# A helical minibinder against a bacterial MIP18 family-like domain

Target, a bacterial MIP18 family-like domain-containing protein: MSTIPTADTATATTAATESGPRPEEMVEALKDVFDPELGYNIVDLGLVYEVEINDDNALITMTLTTPGCPASDMIQGGVRQRLLDMDGIRNVDINLVWDPRWTAQAMSPEAKEYFGIRPDP

Starting binder, 65 residues: SAALMLRYHRLVLRRNRRRFARDPRLLRRQRDLFARFAARLGPEHAAQVRAIYRIIDEIEREANQ

Co-folded model of the target and the binder:
């Protein structure tokens, strides 16, 4: 229970103190983060595998188009910058993974059209 | 680091100049994201911040013909 002065007690909504963004809002925000080599956002490229929020800690499980991508630090910095700008996020952890291996088939339909990638059945 | 993120923003704008010129809403979101980042920087970065705003302004002018 919160310990609030009498006037603030009347306005305090203790049940709402842990309201951070939903995972789907975080995914939408990540569309503002670009792979600077491909020139497209990382969500539509299919690089974001999972988004989690625990209290004010975001955990992003993601990959890159190739291991050793020279833009790796820039993309990770972009993710942190974008999510730390959201209300309710105070820490961002990135779990960079290589399994499943990314292929162009992970792209959204819009990104596939942009890059000329034929969808697999 | 501030230096890394300044390079990131410059590269994103340069690599995608034609796309940003053709999609003003996308460019505005990128401008707003950069502005919020730049507002946290000390004066030692002012020249780089101005250079990036110049790139954004150039792209906006292309979008408006």
């Amino acid at each position: 229970m919160s310990t609030i002065p009498t006037a603030d007690t009347a306005t305090a909504t203790t049940a709402a103190t842990e309201s951070g963004p939903r995972p789907e809002e975080m995914v939408e925000a990540l569309k503002d983060v670009f792979d600077p080599e491909l020139g497209y956002n990382i969500v539509d490229l299919g690089l974001v595998y999972e988004v989690e929020i625990n209290d004010d800690n975001a955990l992003i499980t993601m990959t890159l188009t190739t291991p050793g991508c020279p833009a790796s630090d820039m993309i990770q910095g972009g993710v942190r910058q974008r999510l730390l700008d959201m209300d309710g996020i105070r820490n961002v952890d990135i779990n960079l993974v290589w399994d499943p291996r990314w292929t162009a088939q992970a792209m959204s339909p819009e990104a596939k059209e942009y890059f000329g990638i034929r969808p697999d059945p | 680091s501030a230096a890394l993120m300044l390079r990131y923003h410059r590269l994103v704008l340069r690599r995608n100049r034609r796309r940003f010129a053709r999609d003003p809403r996308l460019l505005r979101r990128q401008r707003d994201l950069f502005a919020r980042f730049a507002a946290r920087l000390g004066p030692e970065h002012a020249a780089q911040v101005r250079a990036i705003y110049r790139i954004i302004d150039e792209i906006e002018r292309e979008a408006n013909q």

The binder's first helix runs from the target's helical Asp73, Met74 and Gly77 across a loop bearing Phe34, Pro36, Glu37, Gly39 and Tyr40, and on toward Tyr114. Its second helix faces the target's Asp32, Gln81, Arg82 and Asp85. Every structure and binding outcome here is computed, and none is measured. Mutations are always in the binder, and each variant is compared with the parent sequence, the best design up to that point.

## Arg19Phe and Asp32Arg

Arg19 lies against the target's Tyr40 and Tyr114, while the binder's Asp32 has no lasting contact. Together the mutations increase predicted binding, and the variant becomes the parent. Phe19 meets the same tyrosines, which plausibly suit an aromatic neighbor, and the binder's Arg18 gains a hydrogen bond to Tyr114. Arg32 stays clear of the target. This variant alone cannot apportion the credit.

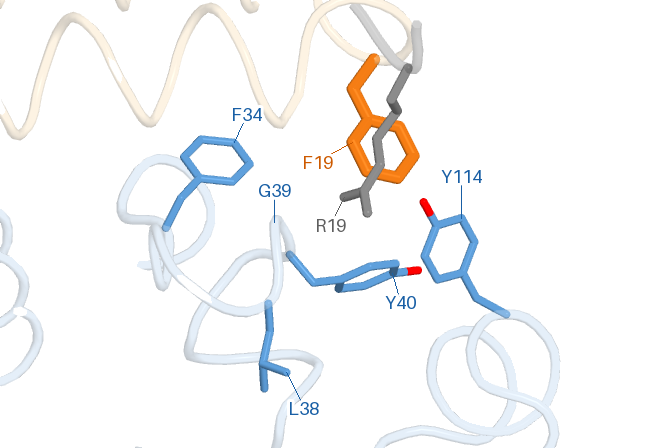
Arg19Phe beside the target's Tyr40 and Tyr114, with the old side chain gray, the new one orange and target residues blue. Throughout, dashed lines are the polar contacts of just the one model drawn; the description keeps to bonds found in a majority of the models.

## Arg29Lys

Arg29 rests against the target's Asp32 and forms a salt bridge with it. Lysine is expected to weaken the complex greatly. The bridge survives but the packing goes, suggesting that arginine's broad guanidinium group supplies something beyond charge.

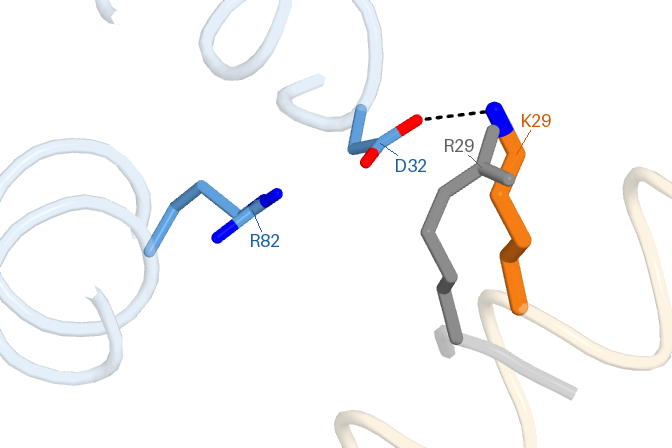
Arg29Lys with the target's Asp32 and Arg82.

## Tyr8Leu and Phe37Tyr

Tyr8 hydrogen-bonds to the backbone of the target's Phe34 and nestles among Pro36, Met74 and Gly78; the binder's Phe37 touches target Gln81. In the model, the pair leaves the binder far worse at binding, with no reliable placement. Leucine lacks both the ring and the hydroxyl, a likely cost, though Tyr37 may contribute.

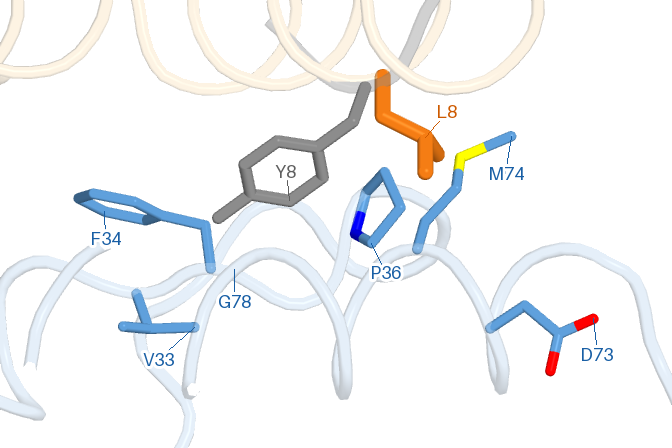
Tyr8Leu overlaid on the parent's pose, near the target's Phe34, Pro36, Met74 and Gly78.

## Arg15Lys and Arg32Leu

Arg15 leans on the target's Glu37 and hydrogen-bonds to its backbone, whereas Arg32 has no regular partner. With both replaced, binding should weaken sharply. Lys15 only grazes target Pro36, Glu37 and Gly39, and Leu32 makes no lasting contact. The lost hydrogen bond is a reasonable suspect, but so is the charge removed at 32.

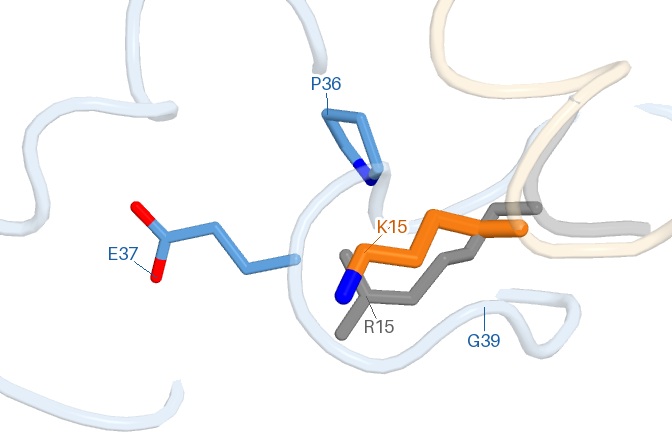
Arg15Lys by the target's Pro36, Glu37 and Gly39.

## Leu11Phe, Phe20Met, Arg29Leu and Phe37Trp

Leu11 touches the target's Pro36 and Met74, Phe20 its Phe34, Arg29 its Asp32 and Phe37 its Gln81. The variant is computed to be far worse than the parent, and its position on the target is uncertain. Leu29 cannot form the salt bridge and the larger rings may crowd the interface, but these effects are inseparable.

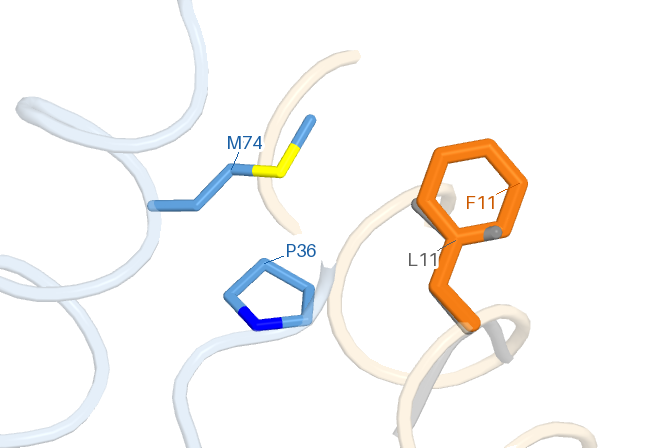
Leu11Phe next to the target's Pro36 and Met74.

## Phe19Arg

Phe19, against the target's Tyr40 and Tyr114, reverts to arginine while Arg32 stays. Predicted binding worsens. Arg19 still reaches both tyrosines, but the binder loses Arg18's hydrogen bond to Tyr114, Tyr8's contact with Pro36 and Arg29's packing against Asp32. This isolates a benefit of phenylalanine, which perhaps seats the whole binder better.

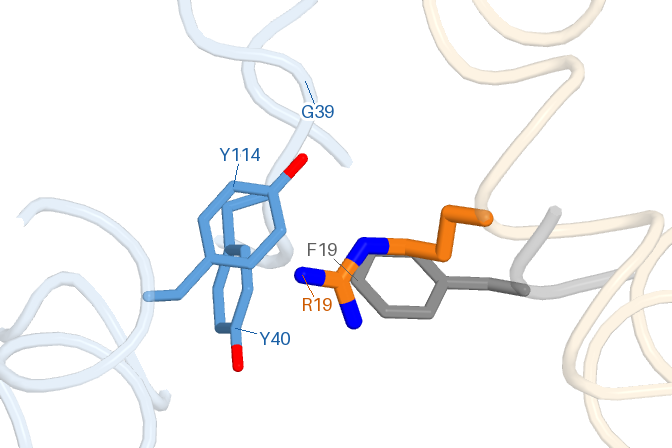
Phe19Arg with the target's Gly39, Tyr40 and Tyr114.

## Met5Ala

Met5 covers the target's Gly77. Shortening it brings a large decrease in predicted binding, and no dependable complex emerges. Glycine leaves room on a helix surface, which methionine can presumably fill and alanine cannot.

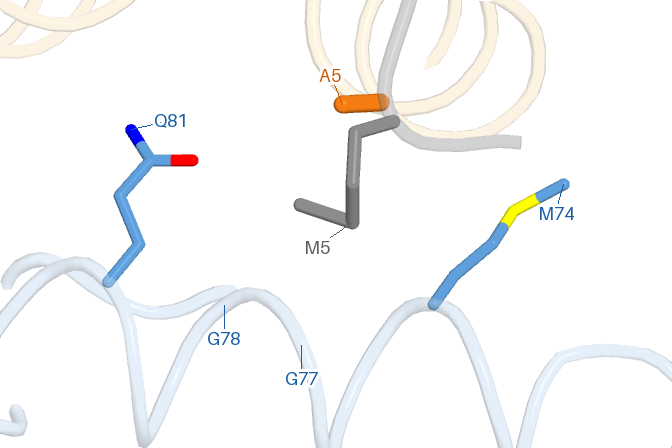
Met5Ala opposite the target's Met74, Gly77, Gly78 and Gln81.

## Phe19Trp

The ring beside the target's Tyr40 and Tyr114 is enlarged. This is expected to weaken the complex. Trp19 keeps both contacts and adds a hydrogen bond to the backbone of target Gly39, yet the binder's Tyr8 loses Pro36. The bulkier ring may shift the helix at a cost the new bond does not repay.

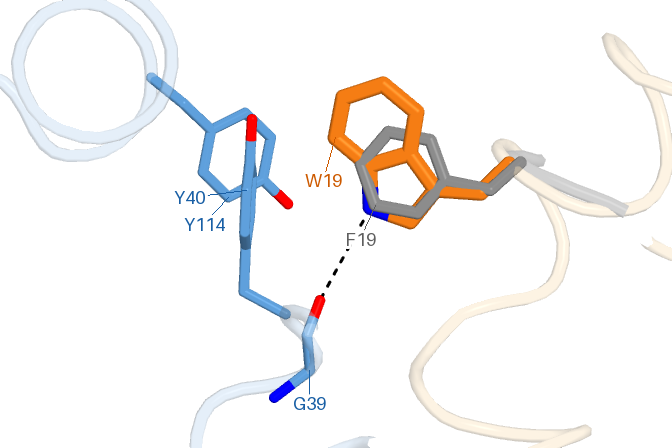
Phe19Trp with the target's Gly39, Tyr40 and Tyr114.

## His9Tyr, Ala21Val, Leu33Val and Phe37Leu

His9 hydrogen-bonds to the target's Gln81, which Phe37 also touches. Leu33 meets target Arg82 and Asp85, and Ala21 has no steady partner. The modelled binder is better at binding, and all four mutations pass into the parent.

Val33 now contacts Gln81 as well as Arg82 and Asp85, and Leu37 keeps Gln81. Tyr9 merely brushes that residue, and Val21 stays off the interface. The binder's Gln30 and Arg15 gain hydrogen bonds to the backbones of target Asp32 and Pro36, respectively, while Phe19 gives up Tyr114. Smaller side chains may let the second helix settle closer, although no mutation can be credited individually.

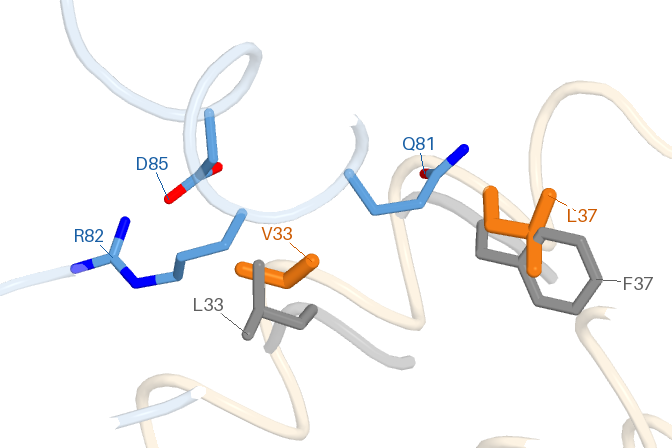
Leu33Val and Phe37Leu facing the target's Gln81, Arg82 and Asp85.

## Tyr8Val and Arg29Lys

Tyr8 still holds the target's Phe34 backbone amid Pro36, Met74 and Gly78, and Arg29 pairs with target Asp32. With these mutations, binding should weaken drastically, and the model finds no convincing arrangement. Lys29 was already costly alone, and valine probably leaves much of the tyrosine's space empty.

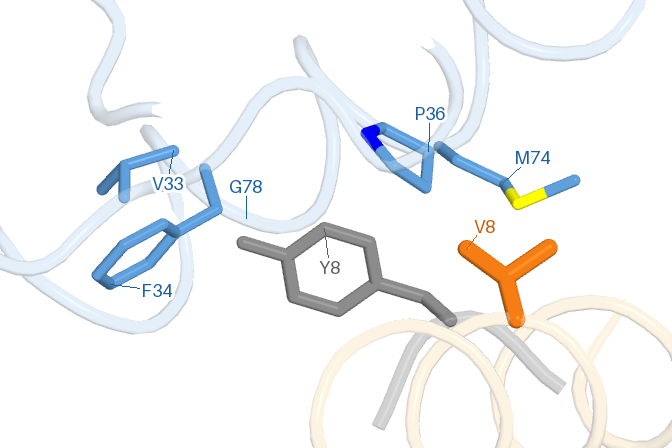
Tyr8Val superimposed on the parent's pose, among the target's Phe34, Pro36, Met74 and Gly78.

## Leu4Val, Leu11Arg, Phe19Leu and Gln30Leu

Leu4 contacts the target's Asp73 and Met74, Leu11 its Pro36 and Met74, and Phe19 now its Phe34 and Tyr40. Gln30 bonds to the target's Asp32 backbone. The prediction is far worse than for the parent, with no trustworthy binding mode. Placing a charge on a nonpolar patch at 11 and removing a hydrogen-bonding group at 30 are both plausible causes.

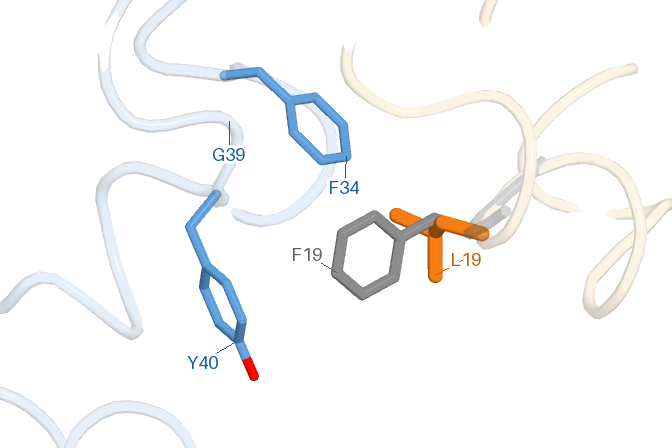
Phe19Leu laid onto the parent's pose, near the target's Phe34, Gly39 and Tyr40.

## Arg7Trp, Asn16Thr, Arg18Leu and Arg36Tyr

Arg7 lies along the target's Met74, and Asn16 touches its Phe34 and Gly39 while bonding to the Tyr40 backbone. Arg18 hydrogen-bonds to target Tyr114, and Arg36 forms a salt bridge with target Asp85. Computed binding worsens greatly, leaving the pose unresolved. Several polar links are probably lost together, along with positive charge that may suit this acidic target.

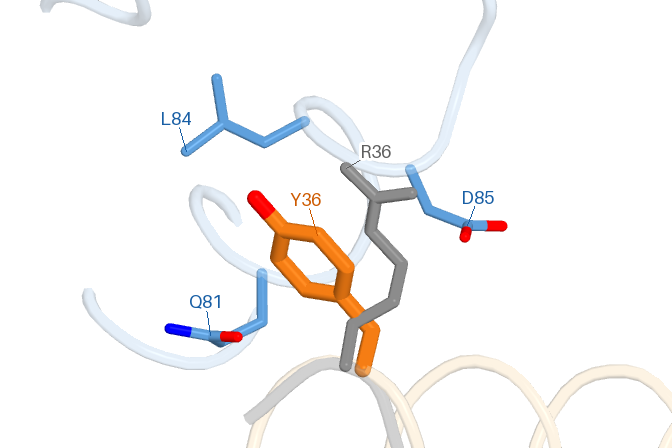
Arg36Tyr overlaid on the parent's pose, by the target's Gln81, Leu84 and Asp85.

## Met5Glu, Phe19Arg, Arg32Asp and Val33Tyr

Met5 covers the target's Gly77, and Phe19 meets its Phe34 and Tyr40. Arg32 now forms a salt bridge with target Asp85, close to Arg82, and Val33 contacts both of those and Gln81. Predicted binding decreases steeply, and the binder cannot be placed with confidence. Arg19 was unfavorable before; in addition, aspartate at 32 could repel Asp85, and Tyr33 may be too large.

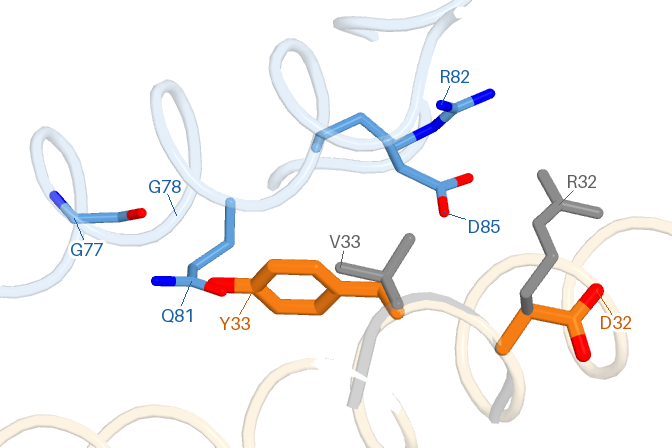
Val33Tyr and Arg32Asp set onto the parent's pose, facing the target's Gln81, Arg82 and Asp85.

## Arg7Tyr, Tyr9Thr, Leu11Val and Arg29Trp

Arg7 and Leu11 share the target's Met74, with Leu11 also on Pro36. Tyr9 skims target Gln81, and Arg29 pairs with target Asp32. The complex is expected to weaken severely, and its geometry is uncertain. Tryptophan cannot keep the salt bridge and valine shortens the reach at 11, but neither is tested alone.

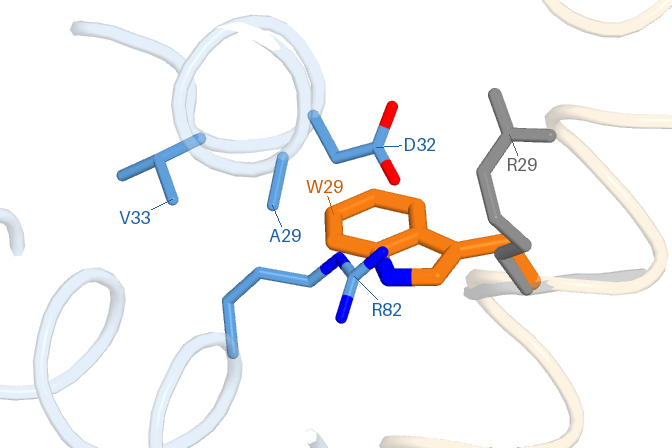
Arg29Trp superimposed on the parent's pose, near the target's Asp32 and Arg82.

## Arg25Glu

Arg25, on the second helix, has no persistent target contact. In the model, glutamate makes the binder better at binding, and this variant becomes the parent. Glu25 also stays clear of the target, so the contacts do not explain the gain. It might steady the helix by pairing with the binder's nearby arginines.

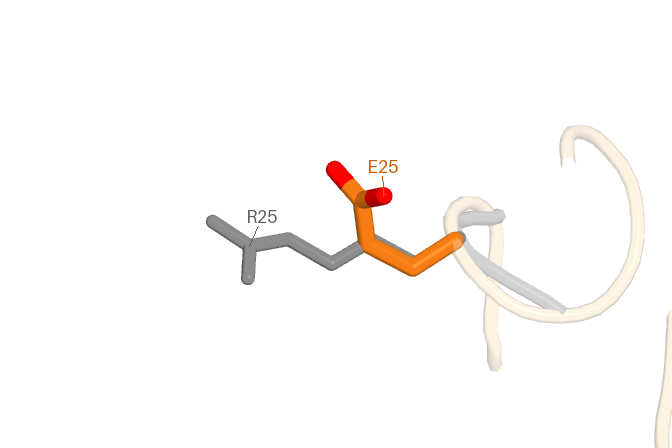
Arg25Glu, with no target residue close enough to be drawn.

## Val33Ala and Leu37Phe

Val33 sits against the target's Gln81, Arg82 and Asp85, and Leu37 against Gln81. With this pair, binding should weaken considerably. Ala33 only glances off Gln81 and Asp85, while Phe37 retains Gln81. The binder's Tyr9 gains a hydrogen bond to Gln81, but Gln30 loses its backbone bond and Phe19 loses target Phe34. Alanine may underfill the site, or phenylalanine may prop the helix away.

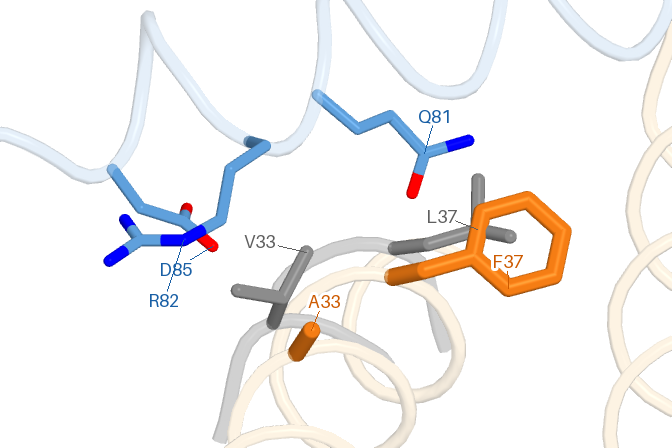
Val33Ala and Leu37Phe opposite the target's Gln81, Arg82 and Asp85.

## Asn16Phe

Asn16 touches the target's Phe34 and Gly39 and hydrogen-bonds to its Tyr40 backbone. Phenylalanine is computed to be worse than the parent. It lies against target Pro36 and Gly39 but cannot make that bond, and the binder's Arg18 loses a bond to the Gly39 backbone. This stretch of loop seems to prefer a small polar partner.

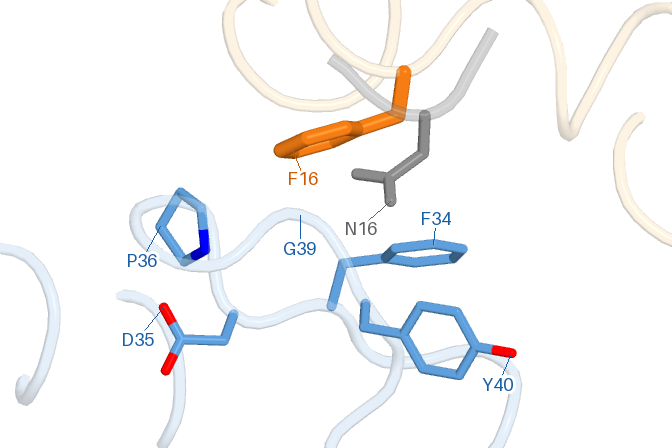
Asn16Phe beside the target's Phe34, Pro36, Gly39 and Tyr40.

## The final design

The best design is the Arg25Glu variant, which also carries His9Tyr, Arg19Phe, Ala21Val, Asp32Arg, Leu33Val and Phe37Leu. It is predicted to bind far better than the starting binder, with a confidently modelled interface.

Final sequence: SAALMLRYYRLVLRRNRRFFVRDPELLRRQRRVFARLAARLGPEHAAQVRAIYRIIDEIEREANQ

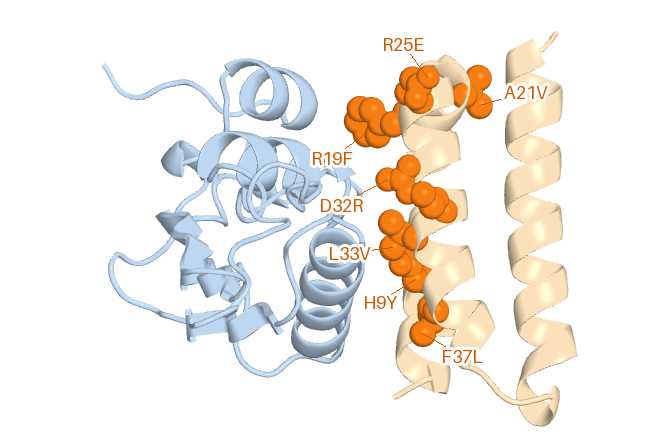
The final complex, with the target pale blue, the binder pale orange and side chains that differ from the start as orange spheres.

## What the target wants

Along the first helix, the predictions favor nonpolar cover for the target's Met74, Gly77 and Pro36, supplied by the binder's Leu4, Met5, Tyr8 and Leu11. At 19 they prefer phenylalanine to arginine or tryptophan, against target Phe34 and Tyr40. The target's loop backbone takes hydrogen bonds from the binder's Tyr8, Arg15, Asn16 and Arg18.

On the second helix, they favor arginine at 29 for the target's Asp32, with Gln30 bonding to that residue's backbone and Arg32 pairing with target Asp85. Modest aliphatic side chains at 33 and 37 appear to suit target Gln81, and glutamate is preferred to arginine at 25, outside the interface.

The clearest things to avoid, each tested alone, are alanine at 5, phenylalanine at 16, arginine or tryptophan at 19, and lysine at 29. Replacing Tyr8 or Leu11 also looks risky, though that evidence comes only from combined mutations.